# Editing an antibody Fv against an HPr family phosphocarrier protein

The starting design was an antibody Fv, a pair of heavy-chain and light-chain variable domains, set against strands and loops of an HPr family phosphocarrier protein from Pelagibaculum spongiae. All structures and binding effects described here were predicted by computation, not measured in a laboratory.

Target sequence: MNSLTSSISVALCNRKGLHTRAAGKLVAVASQYDSSLKVNFNGRSADGHSIINLLTLGAPVNSVLELVACGDDAEPLLKAIHQLIASGFDEQEETS

Starting design: VH: EVQLVESGGGLVKPGGSLKLSCTASGFTFSTYSMSWVRQTPEKRLEWVAFISKTGKKKYYPDTVKGRFTISRDNAENTLYLQMSSLKSEDTAIYYCARGRKNRIDYWGLGTTLTVSS VL: DIQMTQSPSSLSASLGGRVTITCKASQDILEVVAWYQHKPGKGPRLLIHYTELLEPGIPSRFSGSGSGRDYSFSISNLEPEDVATYYCLQERSSYSFGAGTKLELK

The predicted pose of the binder on its target:
């Protein structure tokens, strides 16, 4: 069995960063794939399949996340997560 | 509660065959990949078979390839290992193991196969 | 195939103490390492995955670290229930286990 391992870096661009709703969307997208996913930020790590674990990162807007995936569908998983993050988690920007 | 219960182990002569079963409960079996992992008398752990959640992908190490066949019945929540051409080095405790997102996250209690002339 | 060299093969330590177990991979495994606890008559129990991520319900006195080829697993504040054999597992390419470390208390 040969598992593919891939990694990407991506910056958060939504105002609230990796907050509860964003983490929920990330996990929902990741749930469509069978690969493991690790999210690294600032020397800390989280399981990309766990909303609660992701929230412990405390990653604000403009944070650069390193995403590491391993499994048969690791590359399409990372592409899907990259697109979600690049879209700002499909959240509209707010003005204060 | 997650449960994996193996059965079908026993004593077999070299060259013989045996089929192991593993019944799953407490989770949605059809959404997990499954593996068989064995513990030798020397306490070493060896992976021996993998099956994807749909049953479409199956993998084996060279040590058992051609002799072992993993299969699953998602309607019956059951995993199988058909073993043939058994050798003394196949003597081990065989564990049913659940794969969550490419990692083994739960193991059964095991069933013992002894291959002895 | 990726070989995992686990050391030591056995340990004896006191209650409340700290132990460290190491695994060295034959090639870079990109932090895709798990640690298992195995007690006789039971199935192995997943403690840590992805080098350092604790499974739900696992006490924080278990920890892991490492990168590249070199990985470590530690137990602090040892308790009687920690008597077990511990295994590392690489998941980057197929599955390869370390030979195990038997932990006993003095």
């Amino acid at each position: 069995m040969n598992s593919l391992t891939s990694s990407i870096s991506v910056a958060l661009c939504n105002r609230k960063g990796l907050h509860t709703r964003a983490a929920g969307k990330l996990v929902a997208v990741a749930s469509q794939y069978d690969s493991s996913l690790k999210v690294n930020f600032n020397g800390r790590s989280a399981d990309g399949h766990s909303i609660i674990n992701l929230l412990t990162l405390g990653a604000p807007v403009n944070s650069v996340l390193e995403l590491v995936a391993c499994g048969d569908d690791a590359e399409p998983l990372l592409k899907a997560i990259h697109q979600l993050i690049a879209s700002g988690f499909d959240e509209q920007e707010e003005t204060s | 509660e997650v449960q994996l219960v193996e059965s079908g182990g026993g004593l077999v002569k070299p060259g013989g065959s045996l089929k192991l079963s593993c019944t799953a409960s407490g989770f949605t079996f059809s959404t997990y990949s499954m593996s068989w992992v064995r513990q030798t008398p020397e306490k070493r752990l060896e992976w021996v078979a993998f099956i994807s959640k749909t049953g479409k992908k199956k993998y084996y190490p060279d040590t058992v390839k051609g002799r072992f066949t993993i299969s699953r019945d998602n309607a019956e929540n059951t995993l199988y290992l058909q073993m043939s051409s058994l050798k003394s080095e196949d003597t081990a405790i065989y564990y049913c193991a659940r794969g969550r997102k490419n990692r083994i996250d739960y193991w059964g209690l095991g069933t013992t196969l002894t291959v002895s002339s | 195939d990726i070989q995992m060299t686990q050391s030591p093969s056995s340990l004896s330590a006191s209650l409340g103490g700290r132990v460290t177990i190491t695994c060295k991979a034959s090639q870079d495994i990109l932090e895709v390492v798990a640690w298992y606890q195995h007690k006789p008559g039971k199935g192995p129990r997943l403690l840590i995955h992805y080098t350092e991520l604790l499974e739900p319900g696992i006490p924080s006195r278990f920890s892991g670290s490492g990168s590249g080829r070199d990985y470590s697993f530690s137990i602090s504040n040892l308790e009687p229930e920690d008597v077990a054999t511990y295994y590392c597992l690489q998941e980057r390419s197929s599955y390869s286990f370390g030979a195990g470390t038997k932990l006993e208390l003095k």

Residues are numbered sequentially along each chain, not by an antibody numbering scheme. Heavy-chain CDR-H2 and CDR-H3 presented basic side chains to the target's Asp34, Asp47 and Asp72. Light-chain CDR-L1 and CDR-L2 lay across the strands around target Lys38, while CDR-L3 met the target's N-terminus. Each candidate was made from the current lead, the best design up to that point, and compared with it.

## Heavy-chain K101N

Heavy-chain Lys101, in CDR-H3, hydrogen-bonded to the backbone of target Ser31 and Tyr33, packed against Asp34 and His49, and paired backbone to backbone with Ser36. With K101N, the binder was predicted to grip the target far worse.

No reliable binding pose emerged. Asparagine is short and neutral, so it probably could not reach the backbone carbonyls that lysine served.

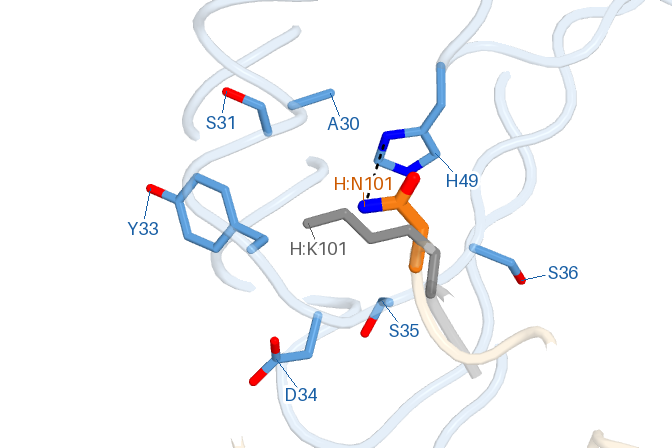
Heavy-chain K101N is shown near target Ser31, Tyr33, Asp34 and His49, with the old side chain gray, the new one orange and target residues blue. In every panel, a dashed line is a polar contact in that particular model; the text counts only contacts that most of the models share.

## Heavy-chain Y59R

Heavy-chain Tyr59, in CDR-H2, rested against target Met1. The prediction was that binding would improve if Y59R was introduced.

Arg59 packed against target Leu4 and formed a salt bridge with Asp72. Light-chain Arg92 also gained a backbone hydrogen bond with Leu4, while heavy-chain Phe50 lost its contact with Met1. Pairing with an acid probably offered more than leaning on the chain terminus. This candidate became the current lead.

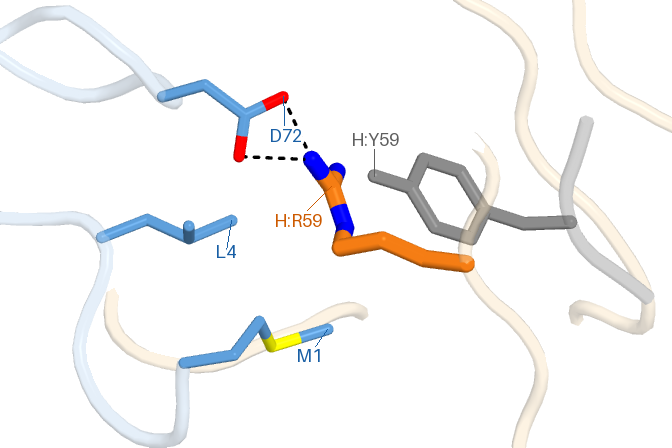
Heavy-chain Y59R is shown with target Met1, Leu4 and Asp72.

## Light-chain E91Q

Light-chain Glu91, in CDR-L3, only grazed target Thr5 and Cys70. Relative to the current lead, E91Q made the Fv a poorer predicted binder.

Gln91 was just as marginal, near target Leu4 and Cys70. Elsewhere, heavy-chain Lys53 lost its salt bridge with target Asp34 and heavy-chain Asn102 left Gly71, although heavy-chain Lys101 gained a backbone hydrogen bond to Asp34. The glutamate's charge may have helped position neighboring binder loops.

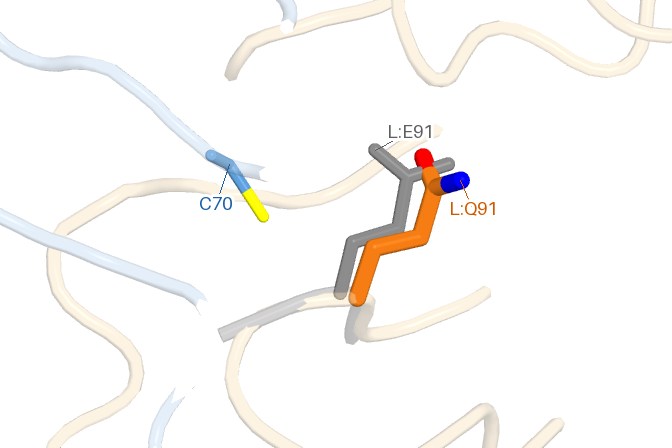
Light-chain E91Q is shown with target Cys70.

## Light-chain R92Y

Light-chain Arg92, in CDR-L3, packed against target Thr5 and used its backbone to hydrogen-bond with Leu4 and Thr5. With R92Y in place, predicted affinity increased.

Tyr92 kept those contacts and also lay against target Ser3. Arginine had formed no salt bridge here, and a flat ring probably covered this uncharged stretch better. The current lead now carried heavy-chain Y59R + light-chain R92Y.

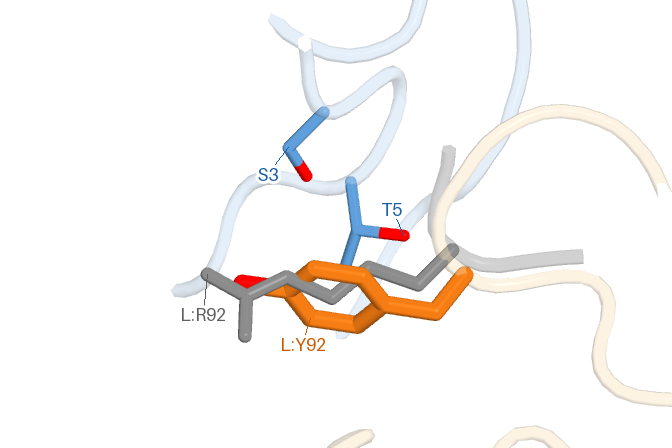
Light-chain R92Y is shown with target Ser3 and Thr5.

## Light-chain E52D

Light-chain Glu52, in CDR-L2, packed against target Ser45 and hydrogen-bonded to both its side chain and its backbone. E52D in this loop disfavored predicted binding.

Asp52 kept the bond to the serine side chain and formed a salt bridge with target Lys38, but lost the packing and the bond to the backbone. One methylene shorter, it apparently fitted Ser45 less well, and the salt bridge did not compensate.

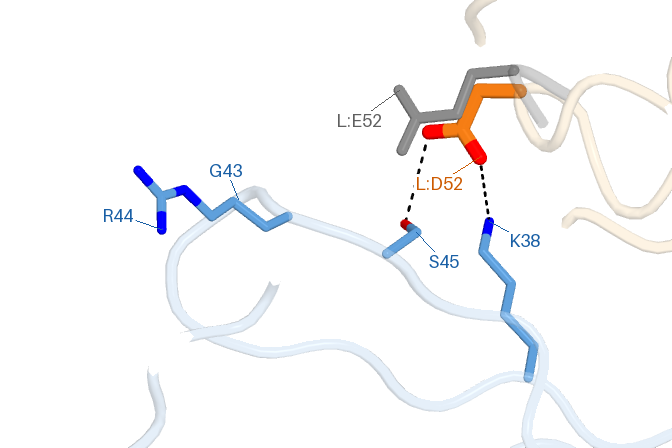
Light-chain E52D is shown with target Lys38, Arg44 and Ser45.

## Heavy-chain K53Y

Heavy-chain Lys53, in CDR-H2, packed against target Asp34 and formed a salt bridge with it. With K53Y, the modelled grip on the target was far worse.

Tyr53 still touched Asp34 but could not pair with its charge. The size of the loss suggested that the salt bridge was this position's main contribution.

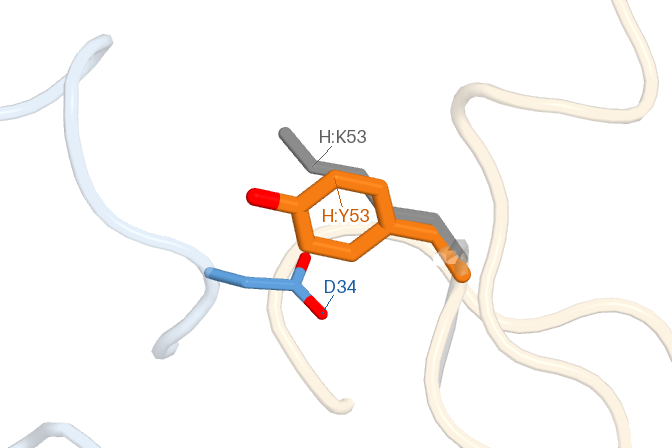
Heavy-chain K53Y is shown with target Asp34.

## Light-chain Y50R

Light-chain Tyr50, in CDR-L2, lay across target Ser36, Leu37 and Lys38, hydrogen-bonding to Ser36 and the Leu37 backbone. If Y50R was introduced, binding was expected to weaken greatly.

The complex could not be modelled with confidence. Arginine probably suited this strand poorly because it replaced a rigid ring with a flexible, positive side chain beside target Lys38.

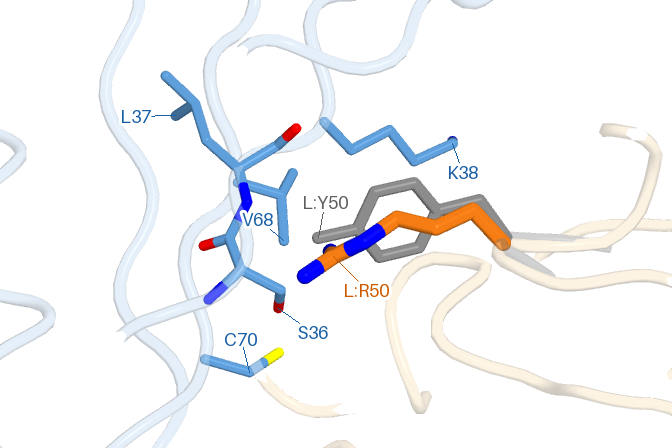
Light-chain Y50R is laid onto the earlier design's pose, near target Ser36, Leu37 and Lys38.

## Light-chain L53I

Light-chain Leu53, in CDR-L2, packed against target Ser45, Ala46 and Asp47. Compared with the current lead, L53I gave an equivalent predicted binder.

Ile53 kept Ala46 and Asp47 but traded Ser45 for target Asn53, with small shifts elsewhere. Either branched hydrophobic shape seemed adequate, and the lead kept leucine.

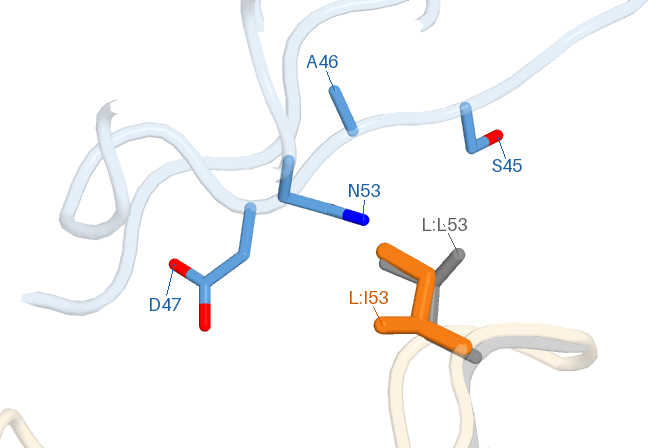
Light-chain L53I is shown with target Ser45, Ala46, Asp47 and Asn53.

## Light-chain Y50L

This candidate put leucine in place of light-chain Tyr50, the ring spanning target Ser36 to Lys38. With Y50L present, computed affinity decreased.

Leu50 reached only Lys38. Heavy-chain Lys53 also lost hold of target Asp34, while heavy-chain Lys101 gained a backbone hydrogen bond to it. Leucine is hydrophobic, but it probably lacked the broad face needed to cover the strand.

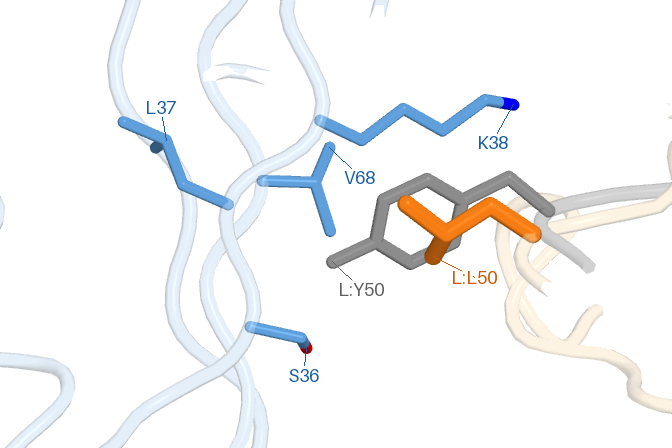
Light-chain Y50L is shown with target Ser36, Leu37, Lys38 and Val68.

## Heavy-chain K101V

In the current lead, heavy-chain Lys101 retained its starting contacts and also formed a salt bridge with target Asp34. K101V within CDR-H3 strongly disfavored predicted binding.

As with asparagine, no dependable pose was found. Valine has neither the reach nor the charged tip to engage the target's carbonyls and Asp34, which probably explained the loss.

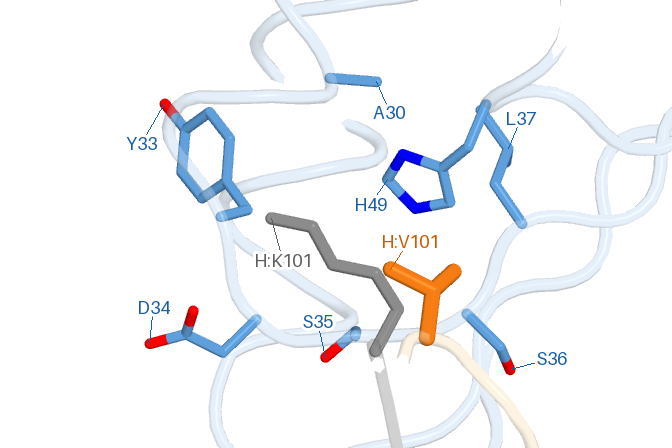
Heavy-chain K101V is laid onto the earlier design's pose, near target Tyr33, Asp34, Ser36 and His49.

## Heavy-chain R103S

Heavy-chain Arg103, in CDR-H3, formed a salt bridge with target Asp47. With R103S, the binder was predicted to hold the target less well.

Ser103 merely brushed target Ser36. Short and uncharged, it could not reach Asp47, and the missing salt bridge was the likely cost.

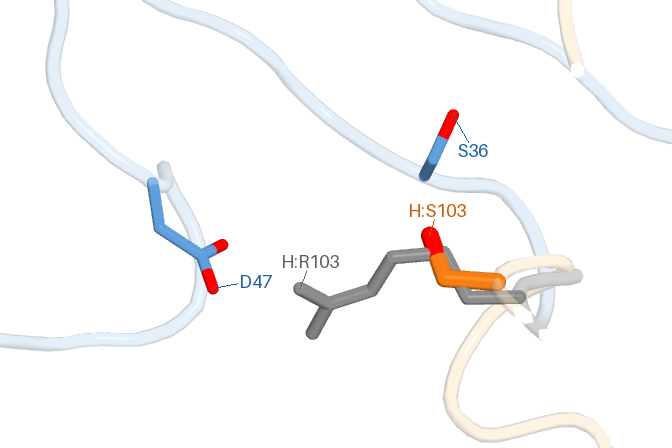
Heavy-chain R103S is shown with target Ser36 and Asp47.

## Light-chain Y50F

Light-chain Tyr50 covered target Ser36 to Lys38 and made two hydrogen bonds there; phenylalanine is the same side chain without the hydroxyl. If Y50F was introduced, binding was predicted to improve.

Phe50 packed against all three residues without either hydrogen bond. Together with the arginine and leucine results, this pointed to the aromatic ring as the useful feature. The hydroxyl's bonds may not have repaid the cost of removing it from water. The current lead became heavy-chain Y59R + light-chain R92Y + light-chain Y50F.

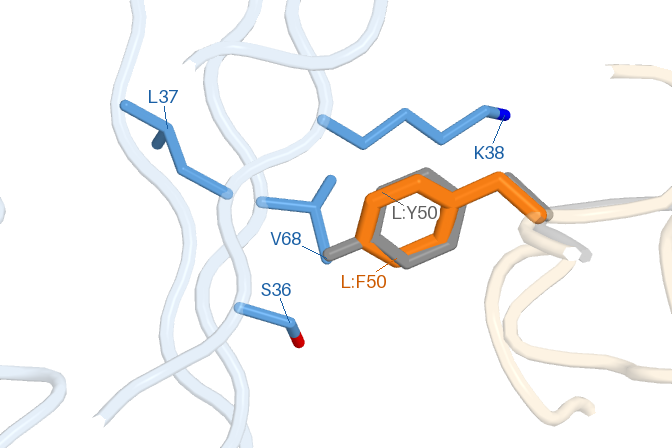
Light-chain Y50F is shown with target Ser36, Leu37, Lys38 and Val68.

## Heavy-chain K101R

Heavy-chain Lys101 still bonded to the backbone of target Ser31 and Tyr33 and paired with Asp34. Against the current lead, K101R made a poorer predicted binder.

Arg101 stayed in contact with target Asp34, Ser35, Ser36 and His49, but lost the salt bridge and the bonds to Ser31 and Tyr33. Heavy-chain Lys53 and Arg103 lost their salt bridges too, despite a few new light-chain contacts. Length and charge seemed to preserve a pose where asparagine and valine had not, but the broad guanidinium group probably fitted less well than lysine's compact tip.

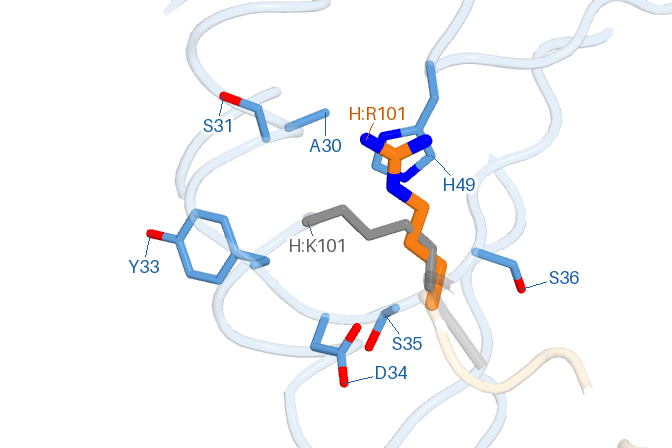
Heavy-chain K101R is shown with target Ser31, Tyr33, Asp34, Ser35 and His49.

## Light-chain L30N

Light-chain Leu30, in CDR-L1, made only glancing contact with target Thr5, Ser7, Lys38 and Val68. With L30N in place, predicted affinity fell.

Asn30 packed against Val68, so the contacts did not explain the decline. A polar amide may have suited this partly nonpolar surface less well.

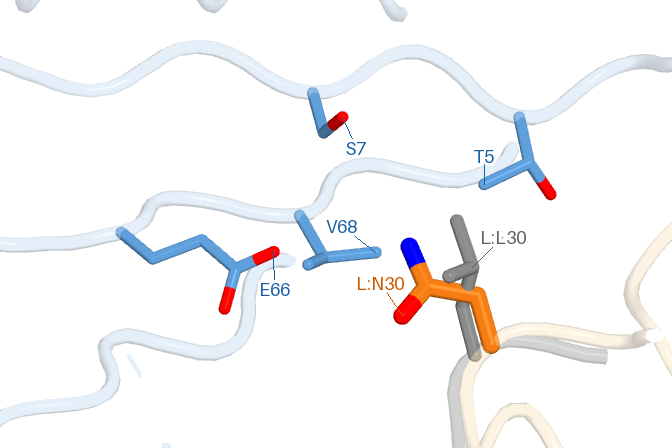
Light-chain L30N is shown with target Thr5, Ser7, Glu66 and Val68.

## Heavy-chain K57H

Heavy-chain Lys57, in CDR-H2, touched target Asp72, though it no longer formed the salt bridge seen in the starting design. K57H had an essentially neutral influence on predicted binding.

His57 also rested against Asp72, while light-chain Leu53 slipped off target Ser45. With heavy-chain Arg59 pairing with Asp72, a second positive charge was probably dispensable. The lead was unchanged.

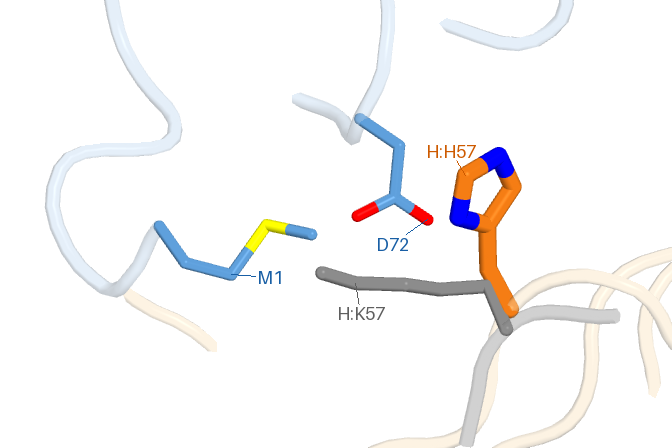
Heavy-chain K57H is shown with target Met1 and Asp72.

## Light-chain E91A

Light-chain Glu91 still lay at the fringe of target Thr5 and Cys70. With E91A, the computed grip on the target was far worse.

Ala91 scarcely reached Cys70. A few contacts appeared elsewhere, but heavy-chain Lys53, Arg59 and Asn102 lost their packing against target Asp34, Leu4 and Gly71, respectively. Direct contacts could not account for so large a loss. Glutamate may have braced the binder's loops, a role that glutamine filled in part and alanine much less.

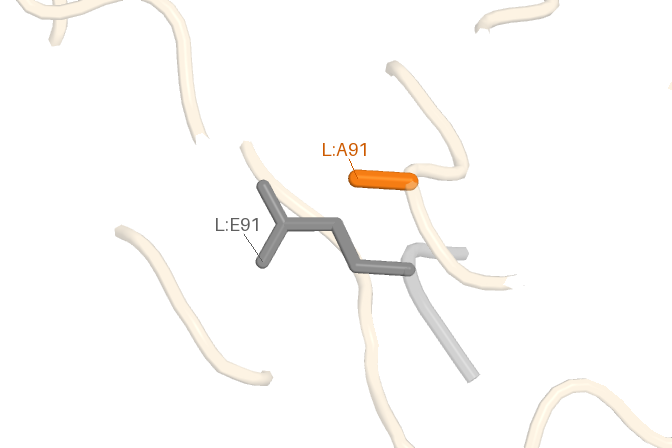
Light-chain E91A is shown with no target residue close enough to be drawn.

## Heavy-chain K57Y

This candidate placed tyrosine at heavy-chain Lys57, which leaned on target Asp72. If K57Y was introduced, binding was expected to stay about the same.

Tyr57 kept that contact. Heavy-chain Asn102 gained a backbone bond with target Asp34 and light-chain Phe50 reached Asp47, while light-chain Leu53 left Ser45. As with histidine, the position seemed tolerant, and the lead kept lysine.

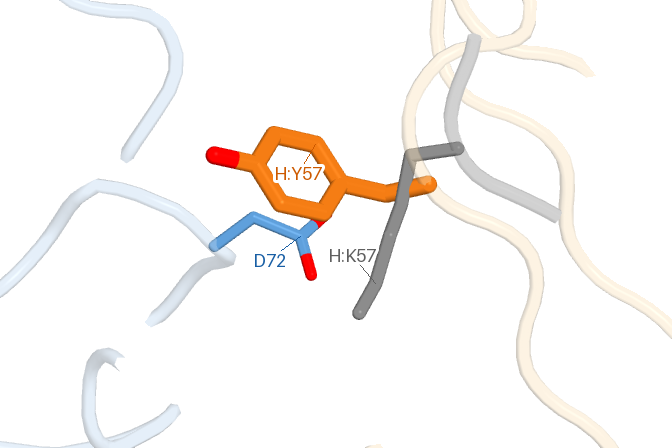
Heavy-chain K57Y is shown with target Asp72.

## Heavy-chain N102H

Heavy-chain Asn102, in CDR-H3, packed against target Cys70 and Gly71. Relative to the current lead, N102H gave an equivalent predicted binder.

His102 touched the same pair, and light-chain Tyr92 regained a backbone bond with target Leu4. Either polar side chain apparently filled the space adequately, and the edit was not carried forward.

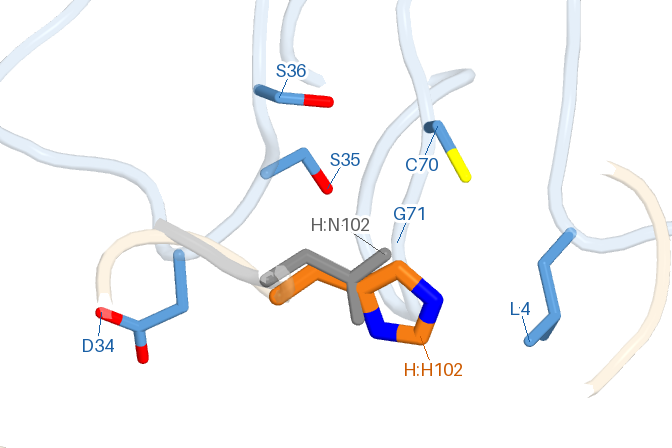
Heavy-chain N102H is shown with target Asp34, Cys70 and Gly71.

## The final design and what the target wants

The best design overall carried heavy-chain Y59R + light-chain R92Y + light-chain Y50F. It was predicted to bind far better than the starting design, with a confidently modelled interface.

Final design: VH: EVQLVESGGGLVKPGGSLKLSCTASGFTFSTYSMSWVRQTPEKRLEWVAFISKTGKKKRYPDTVKGRFTISRDNAENTLYLQMSSLKSEDTAIYYCARGRKNRIDYWGLGTTLTVSS VL: DIQMTQSPSSLSASLGGRVTITCKASQDILEVVAWYQHKPGKGPRLLIHFTELLEPGIPSRFSGSGSGRDYSFSISNLEPEDVATYYCLQEYSSYSFGAGTKLELK

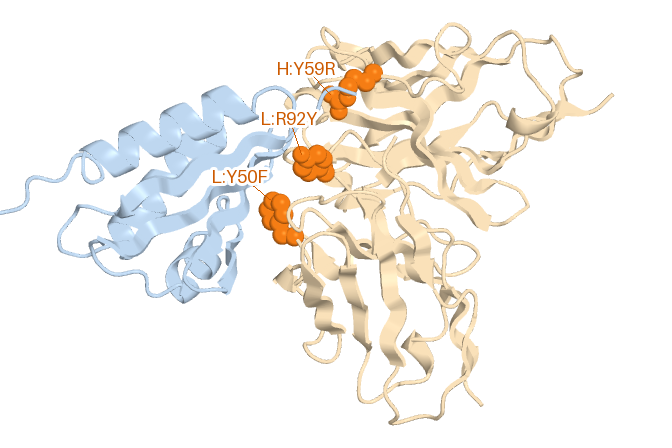
The whole final complex is shown with the target pale blue, the binder pale orange and the side chains that differ from the start as orange spheres.

The predictions favored heavy-chain positive charges facing the target's acids: Lys53 and Lys101 at Asp34, Arg103 at Asp47, and Arg59 at Asp72. Position 101 wanted lysine specifically, probably because its tip also reached the backbone of target Ser31 and Tyr33.

On the light chain, they favored aromatic rings: Phe50 across target Ser36 to Lys38, and Tyr92 against Thr5. They also favored keeping the full length of Glu52 at target Ser45, along with Leu30 and Glu91, even though those two made little direct contact. Heavy-chain positions 57 and 102 and light-chain position 53 tolerated the replacements tried, without clear gain.

The edits to avoid, according to the predictions, were those that replaced heavy-chain Lys101, removed the charge at heavy-chain 53 or 103, exchanged the ring at light-chain 50 for a basic or aliphatic side chain, or stripped light-chain Glu91 of its carboxylate.